Supplementary Note: Substitutions in a Minibinder Against Phosphopantothenate-Cysteine Ligase

The most distinctive residue of this site is an arginine on an exposed strand of the target, a bulky positive charge among largely uncharged neighbors. The target is phosphopantothenate-cysteine ligase from Bacteroidia, an enzyme of coenzyme A biosynthesis, and the binder is a 90-residue minibinder. Structures and binding outcomes alike were computed from models of the complex; nothing here was measured.

Target sequence: MLNIAITAGGTSEQIDGVRRLTNVSTGLLGWHCLEAVMEQLQAAGRHDFRVTYILTDTAYRGVLSDRQHPFVDFLPVSDAESVYHAVDELTSRVPVDFFIHSMAISDFTIAYAAATDELAREICRLPFSEEEGVTAVREVLEHPSGRYTLSEKIPSGHNLVLGLKRTKKVIPLIKRNNPATFLVGFKLLRDVTEEELIRIANRLAEENGCDMVFANQLGELGEENHSGMLIRSGEVIARPTGKRAIAAAIVEEMMKQGGIQ
Starting binder sequence: GAAIEIKVIAPNGPERIIILLFDEQWGEFDDPELVELLKPMIAKLIRNAQKELGAGDDARVEFEFFGIDEDITESILEYMRERFRVVPRR

The two are predicted to dock like this:
């Protein structure tokens, strides 16, 4: 059994009981990767495979044929925490052969919301020495007593402070739980040189154990895609153009490395 | 970056607010295919909010667009007016 995982879309973080902040990603490249996986495996005569497609509400979800549907399990997620737990559970339970990690995951989530005036009053009640004051103010800024819970509706007449905290990193989890997984990472930047993009892609690969990275940048005026690079072992191995061709190239190289013809 | 704020308001007052962020690294507004994919995605988010509110088609929907070209804004709004009770923002 060949086990494949794909993440697609953008995470959504809850601010309060009525507001959500969504990092938009259409997930279209992830969907084309799903299509390419099924097409290339079936063309190679492989029918002993399973794709877990991990997606958020913003991710494109097309229609699968009756021949495709049996091979795909859809796993809905929402915020960065739910993605972390889904990937951790999957990669701990299943030997994942290929992981295409295309999801746009927020680096930060909301730790609290507090009314500006309440936070200011709380700070003003603190004793002020330079050493004690910094520690005391930090404690208030990190854990305000007057915060709204994430399930509460914040009254519309208040100015707010949002405290953010870092989300847990998902991509390092994959190789930590499954060292043999072939991991594909993605890096999309604007207004960097090709040399900078390659350096950043190589750093992503080294830090997270990515076997391959697709790196792309968008021009400021955007009529042409000037860099779409498939990078493996520090070398640009392909320069596909267009989302379907990009997905096909990713999956073709991935399958070659897995010994699938 | 670009943003869209969507407020879905039940007839009896409760609301949901969906804030969509498009960071500067996204050129999706330069690609007509991606803009057309955003329309049904946004509609799905609005329908989910309507369901959470128990309001259905009676809910009013308000939009605010930030950093998005006027032609694209009107294209999205035209699509939404066909499907939802879109009202001007106050």
């Amino acid at each position: 059994m060949l086990n494949i995982a794909i993440t697609a879309g953008g995470t959504s973080e809850q601010i309060d009981g009525v507001r959500r902040l969504t990092n938009v990603s259409t997930g279209l490249l992830g969907w084309h990767c799903l299509e390419a996986v099924m097409e290339q495996l079936q063309a190679a005569g492989r029918h002993d495979f399973r794709v877990t497609y991990i997606l958020t509400d913003t991710a494109y979800r097309g229609v699968l044929s009756d021949r495709q549907h049996p091979f795909v399990d859809f796993l809905p997620v929402s915020d960065a925490e739910s993605v972390y737990h889904a990937v951790d559970e999957l990669t701990s339970r299943v030997p994942v052969d290929f992981f295409i990690h295309s999801m746009a995951i927020s680096d930060f989530t909301i730790a609290y919301a507090a009314a500006t005036d309440e936070l200011a009053r709380e700070i003003c009640r603190l004793p002020f020495s330079e050493e004690e004051g910094v520690t005391a103010v930090r404690e208030v800024l990190e854990h305000p007593s007057g915060r709204y819970t994430l399930s509460e509706k914040i009254p519309s007449g208040h100015n707010l402070v949002l405290g953010l905290k870092r989300t847990k990193k998902v991509i390092p989890l994959i190789k930590r739980n499954n060292p043999a997984t072939f991991l594909v990472g993605f890096k999309l930047l604007r207004d960097v040189t090709e040399e900078e993009l390659i350096r950043i892609a190589n750093r992503l690969a080294e830090e997270n154990g990515c076997d391959m990275v697709f790196a792309n940048q968008l021009g400021e005026l955007g009529e042409e895609n000037h860099s779409g690079m498939l990078i493996r072992s520090g070398e640009v191995i392909a320069r596909p153009t267009g989302k379907r061709a990009i997905a096909a190239a990713i999956v073709e190289e991935m399958m070659k490395q897995g010994g699938i013809q | 970056g670009a943003a869209i704020e969507i407020k879905v308001i039940a007839p009896n007052g409760p609301e949901r607010i969906i804030i969509l962020l498009f960071d500067e690294q996204w050129g999706e507004f330069d690609d007509p295919e991606l803009v057309e994919l955003l329309k049904p995605m946004i509609a799905k988010l609005i329908r989910n909010a309507q369901k959470e509110l128990g309001a259905g088609d009676d809910a009013r929907v308000e939009f605010e667009f930030f950093g998005i070209d006027e032609d694209i804004t009107e294209s999205i709004l035209e699509y939404m007016r066909e499907r939802f009770r879109v009202v001007p923002r106050r």

The arginine is target R20. In the starting model, the binder's second strand (I17 to F22) ran alongside target residues 18 to 24, pairing backbone to backbone. A loop (E24 to W26) continued toward target R190, L188 and V24, and the binder's first helix placed L37 and M41 over target L28, Y60, V24 and T58. Each mutant below was built on the running best, which at first was this starting design.

Mutant 1. The substitution was E24->M, in the loop after the binder's second strand. E24 had made a hydrogen bond to target R190 through its backbone. The E24->M variant was predicted to bind the target worse, so the running best stayed as it was. M24 had no steady contact with the target, and binder W26 lost its packing on target V24. Methionine also removed a negative charge near R190, which may have contributed.

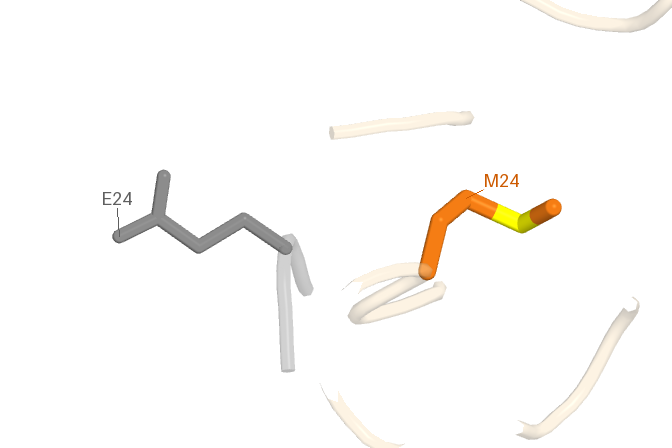
Close-up of E24->M with the old binder laid onto the new pose, old side chain gray and new one orange; target residues would be blue, but none is close enough to be drawn. Here and below, any dashes link polar atoms that lie close in one sampled model; the text counts only contacts that most of the models share.

Mutant 2. The substitution was E52->Y, toward the end of the binder's first helix. E52 had no steady contact with the target. With this change made in the binder, predicted binding to the target went down by a large margin, and the substitution was dropped. The model did not settle on a trustworthy placement for Y52, so the contacts do not explain the result.

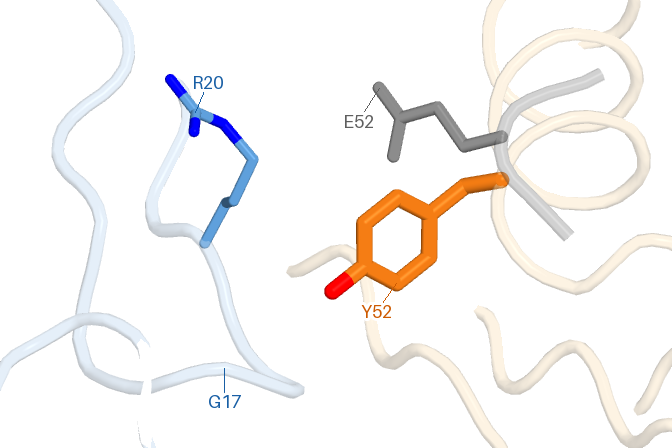
Close-up of E52->Y, with target residues G17 and R20 drawn.

Mutant 3. The substitution was E15->P, at the start of the binder's second strand. E15 had only grazed target V18 and K153. Binding was evaluated computationally for E15->P, which was predicted to hurt it, and the running best was kept. The binder moved: I17 lost its backbone hydrogen bonds to V18 and R20, while binder G1 and A3 formed new ones with target V24 and T22. Rigid proline probably suited this strand poorly.

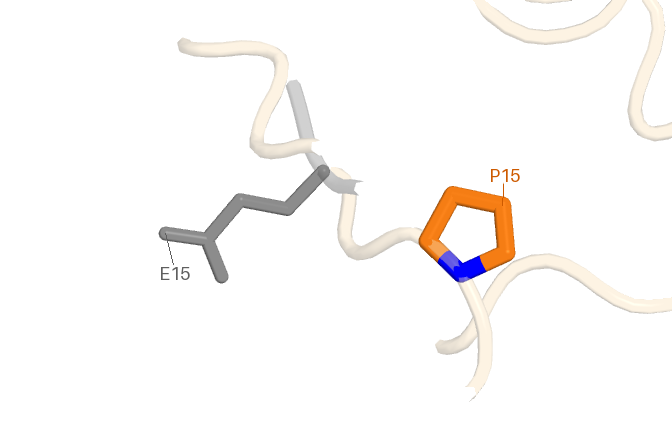
Close-up of E15->P with the old binder laid onto the new pose; no target residue is close enough to be drawn.

Mutant 4. The substitution was F22->V, at the end of the binder's second strand, where F22 had packed on target V24. The F22->V variant was predicted to bind the target far worse and was not carried forward. V22 kept only a marginal contact with V24, although binder L38 newly packed there. The likely reason is size: valine offers much less surface than phenylalanine to a hydrophobic neighbor.

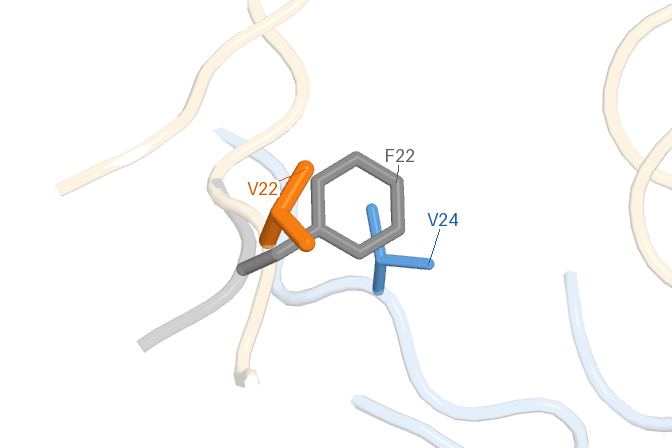
Close-up of F22->V, with target residue V24 drawn.

Mutant 5. The substitution was I17->Y, in the binder's second strand. I17 had packed on target R19 while its backbone bonded to V18 and R20. With tyrosine at this position, binding to the target was expected to go down, and isoleucine was retained. Y17 kept both backbone partners and the R19 contact, and even added packing on V18. The listed contacts therefore do not account for the loss.

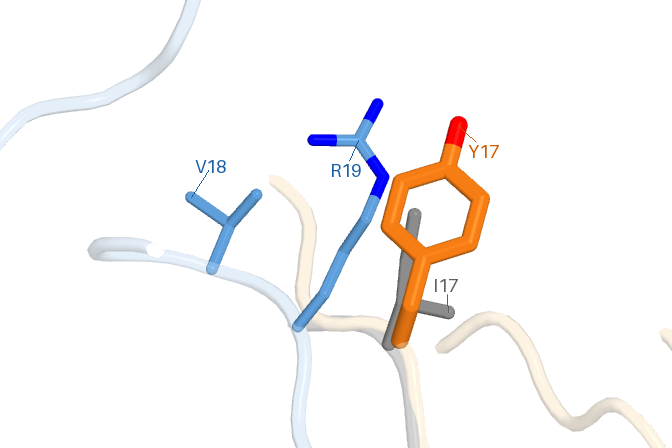
Close-up of I17->Y, with target residues V18 and R19 drawn.

Mutant 6. The substitution was L45->H, in the middle of the binder's first helix. L45 had only brushed target D57 and T58. Binding was evaluated computationally for L45->H, which was predicted to help it, and this mutant became the running best. H45 packed on target T22 and T58 and hydrogen-bonded to T58. Nearby, binder K44 packed on T58 and its side chain bonded to the backbone of D57, while W26 lost its packing on V24. A polar side chain probably suited these polar neighbors better than leucine.

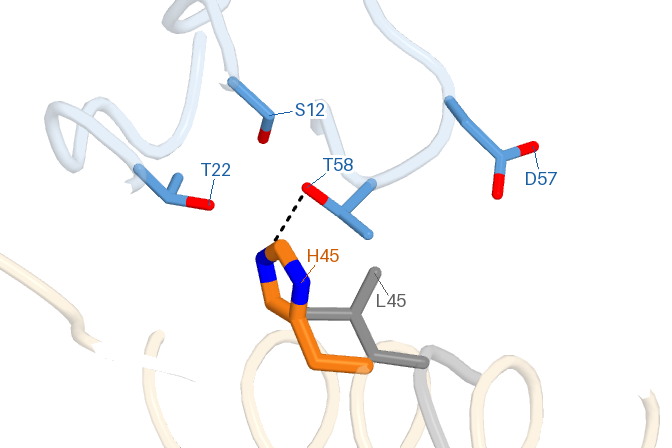
Close-up of L45->H, with target residues S12, T22, D57 and T58 drawn.

Mutant 7. The substitution was I18->E, in the binder's second strand and now alongside H45. I18 had made only slight contact with target R20. The I18->E variant was predicted to bind the target better and replaced the running best. E18 packed on R20 and formed a salt bridge with it. Opposite charges offer a simple likely reason.

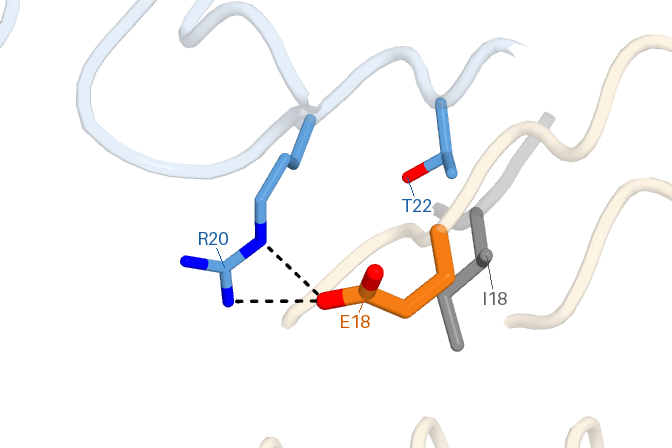
Close-up of I18->E, with target residues R20 and T22 drawn.

Mutant 8. Two substitutions came together: R16->K in the binder's second strand and E28->L in the loop before its first helix. R16 had packed on target V18; E28 had no steady contact. With both made, predicted binding to the target went down by a large margin, and neither was kept. Neither new side chain was placed reliably, so the model gives no reason and cannot divide the blame.

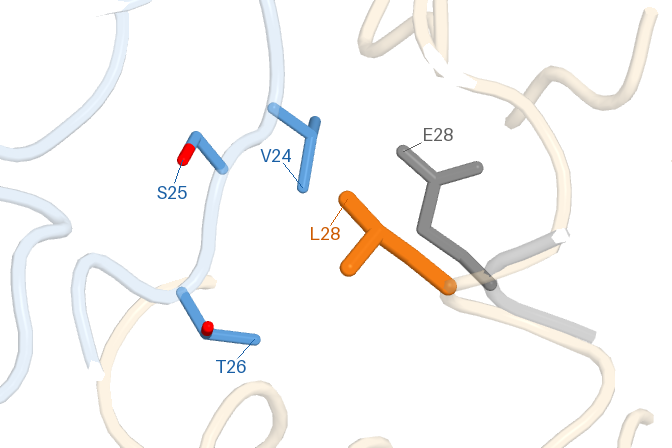
Close-up of E28->L, with target residues V24, S25 and T26 drawn.

Mutant 9. Two substitutions were again paired: E28->W in the loop and M41->H in the binder's first helix. E28 had no steady contact, while M41 had packed on target V24 and T58. Binding was evaluated computationally for the pair, which was predicted to hurt it badly, and the running best stood. W28 packed on V24, and the H41 side chain bonded to the backbone of S25, yet the binder shifted. I17 lost its backbone bond to V18 and its packing on V18 and R19, and binder R16 came near target K153, a like charge. The two effects cannot be separated.

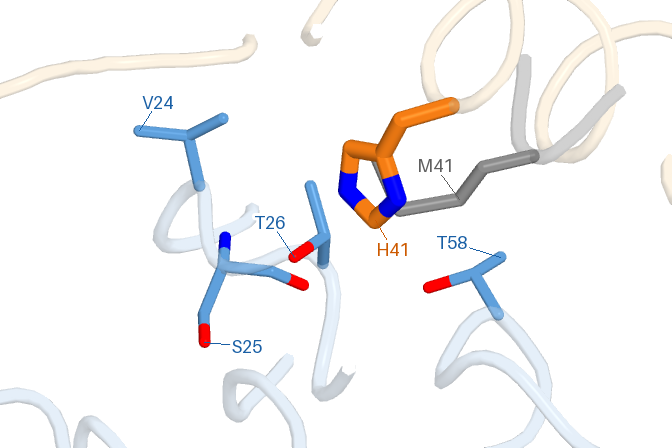
Close-up of M41->H, with target residues V24, S25, T26 and T58 drawn.

Mutant 10. The substitution was D30->N, in the loop before the binder's first helix. D30 had no steady contact with the target. The D30->N variant was predicted to bind the target about as well, and the running best was left unchanged. N30 merely grazed target L221, in keeping with a position that contributed little in this model.

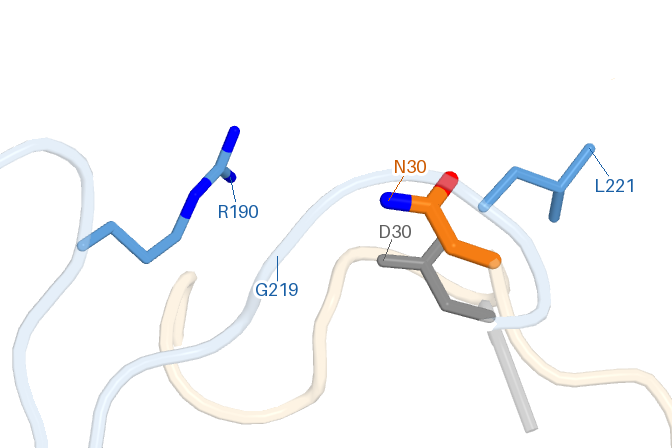
Close-up of D30->N, with target residues R190, G219 and L221 drawn.

Mutant 11. The substitution was E18->Y, at the strand position where E18 packed on target R20 and formed a salt bridge with it. With tyrosine there, binding to the target was predicted to go down by a large margin, and E18 stayed. Y18 still packed on R20, but without the salt bridge. Binder R16, K44 and H45 also lost packing on V18, T58 and T22 respectively. Loss of the negative charge probably mattered, since contact with R20 remained.

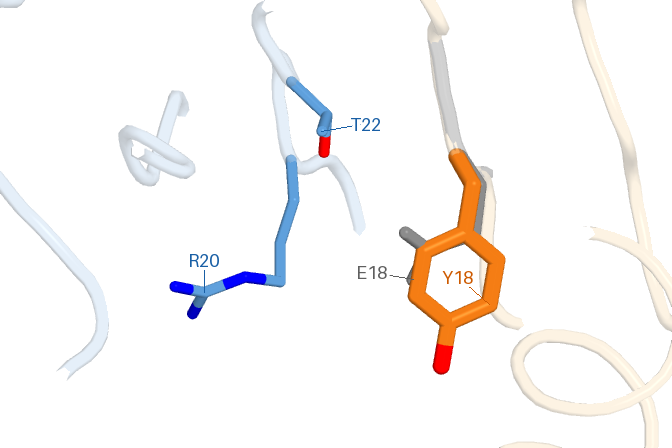
Close-up of E18->Y, with target residues R20 and T22 drawn.

Mutant 12. Two substitutions came together: G27->F in the loop and L34->A in the binder's first helix. G27 had grazed target R190 and L218; L34 had packed on target K243. Binding was evaluated computationally for the pair, which was predicted to help it, and both entered the running best. F27 packed on target V24 and T26, whereas A34 only skimmed T26. Binder E24 gained packing and a salt bridge with R190, though H45 lost its hydrogen bond to T58. The added aromatic surface of F27 is a plausible contributor, but the two substitutions were never tested apart.

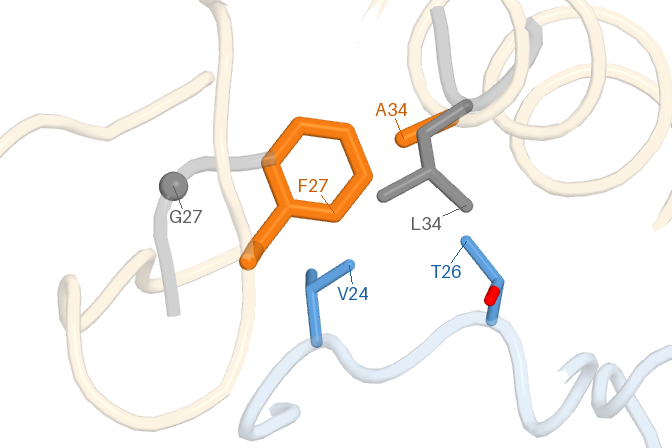
Close-up of G27->F and L34->A with the old binder laid onto the new pose, and target residues V24 and T26 drawn.

Mutant 13. Two substitutions were made: L21->M in the binder's second strand and D30->N in the loop. L21 had packed on target L21, with backbone bonds to T22 and V24; D30 had no steady contact. The L21->M, D30->N variant was predicted to bind the target worse, and neither change was retained. M21 kept all of L21's contacts. Elsewhere, binder E33 lost a salt bridge with target K243, and Q25 and W26 lost packing on K187 and A104. D30->N had been neutral alone in an earlier background, which casts suspicion on L21->M without proving it.

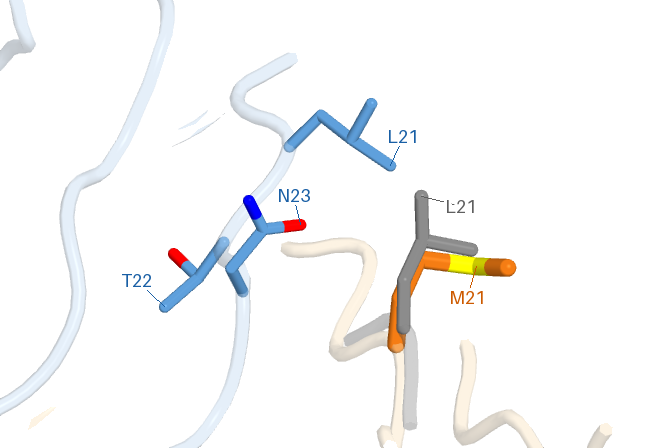
Close-up of L21->M, with target residues L21, T22 and N23 drawn.

Mutant 14. The substitution was R16->S, in the binder's second strand, where R16 had packed on target V18. With serine there, binding to the target was predicted to go down by a large margin, and R16 was kept. S16 barely reached V18. Binder E24 lost its packing on R190, and Q25 lost its contacts with K187 and the backbone of L188. Serine's small size probably explains the weaker contact at V18.

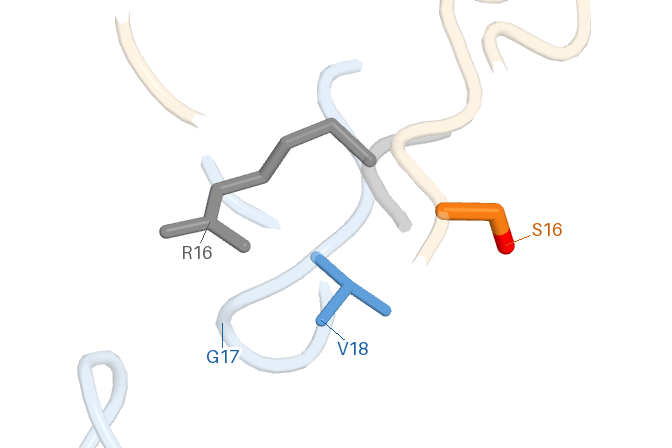
Close-up of R16->S, with target residues G17 and V18 drawn.

The overall best was therefore mutant 12, which carried I18->E, G27->F, L34->A and L45->H. It was predicted to bind far better than the starting design.

Final binder sequence: GAAIEIKVIAPNGPERIEILLFDEQWFEFDDPEAVELLKPMIAKHIRNAQKELGAGDDARVEFEFFGIDEDITESILEYMRERFRVVPRR

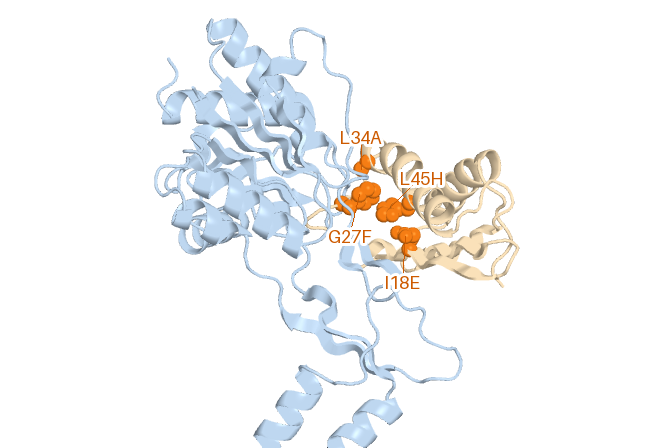
The whole final complex, with the target pale blue, the binder pale orange, and the side chains that differ from the start shown as orange spheres.

What this target wants from a binder, as far as the predictions go, is a strand paired along target residues 18 to 24, with side chains matched to each neighbor. At binder position 18 they favored a negative charge facing R20: glutamate did better than isoleucine, and tyrosine did far worse than glutamate. Position 22 favored a large aromatic against V24. Position 17 favored isoleucine over tyrosine, and position 16 favored arginine over serine; lysine there was tried only alongside another change.

In the loop, glutamate at position 24 was favored over methionine, and in the final model it formed a salt bridge with R190. Phenylalanine at 27 covered V24 and T26, but its benefit is tied to alanine at 34. On the helix, histidine at 45 suited the polar surface around T22 and T58 better than leucine, while K44 paired with D57.

The predictions advised against proline at 15, trimming the side chain at 16 or 22, and tyrosine at 17, 18 or 52. Doubt remains over methionine at 21, histidine at 41, and leucine or tryptophan at 28, since each was tested only in company. Position 30 tolerated asparagine when changed alone.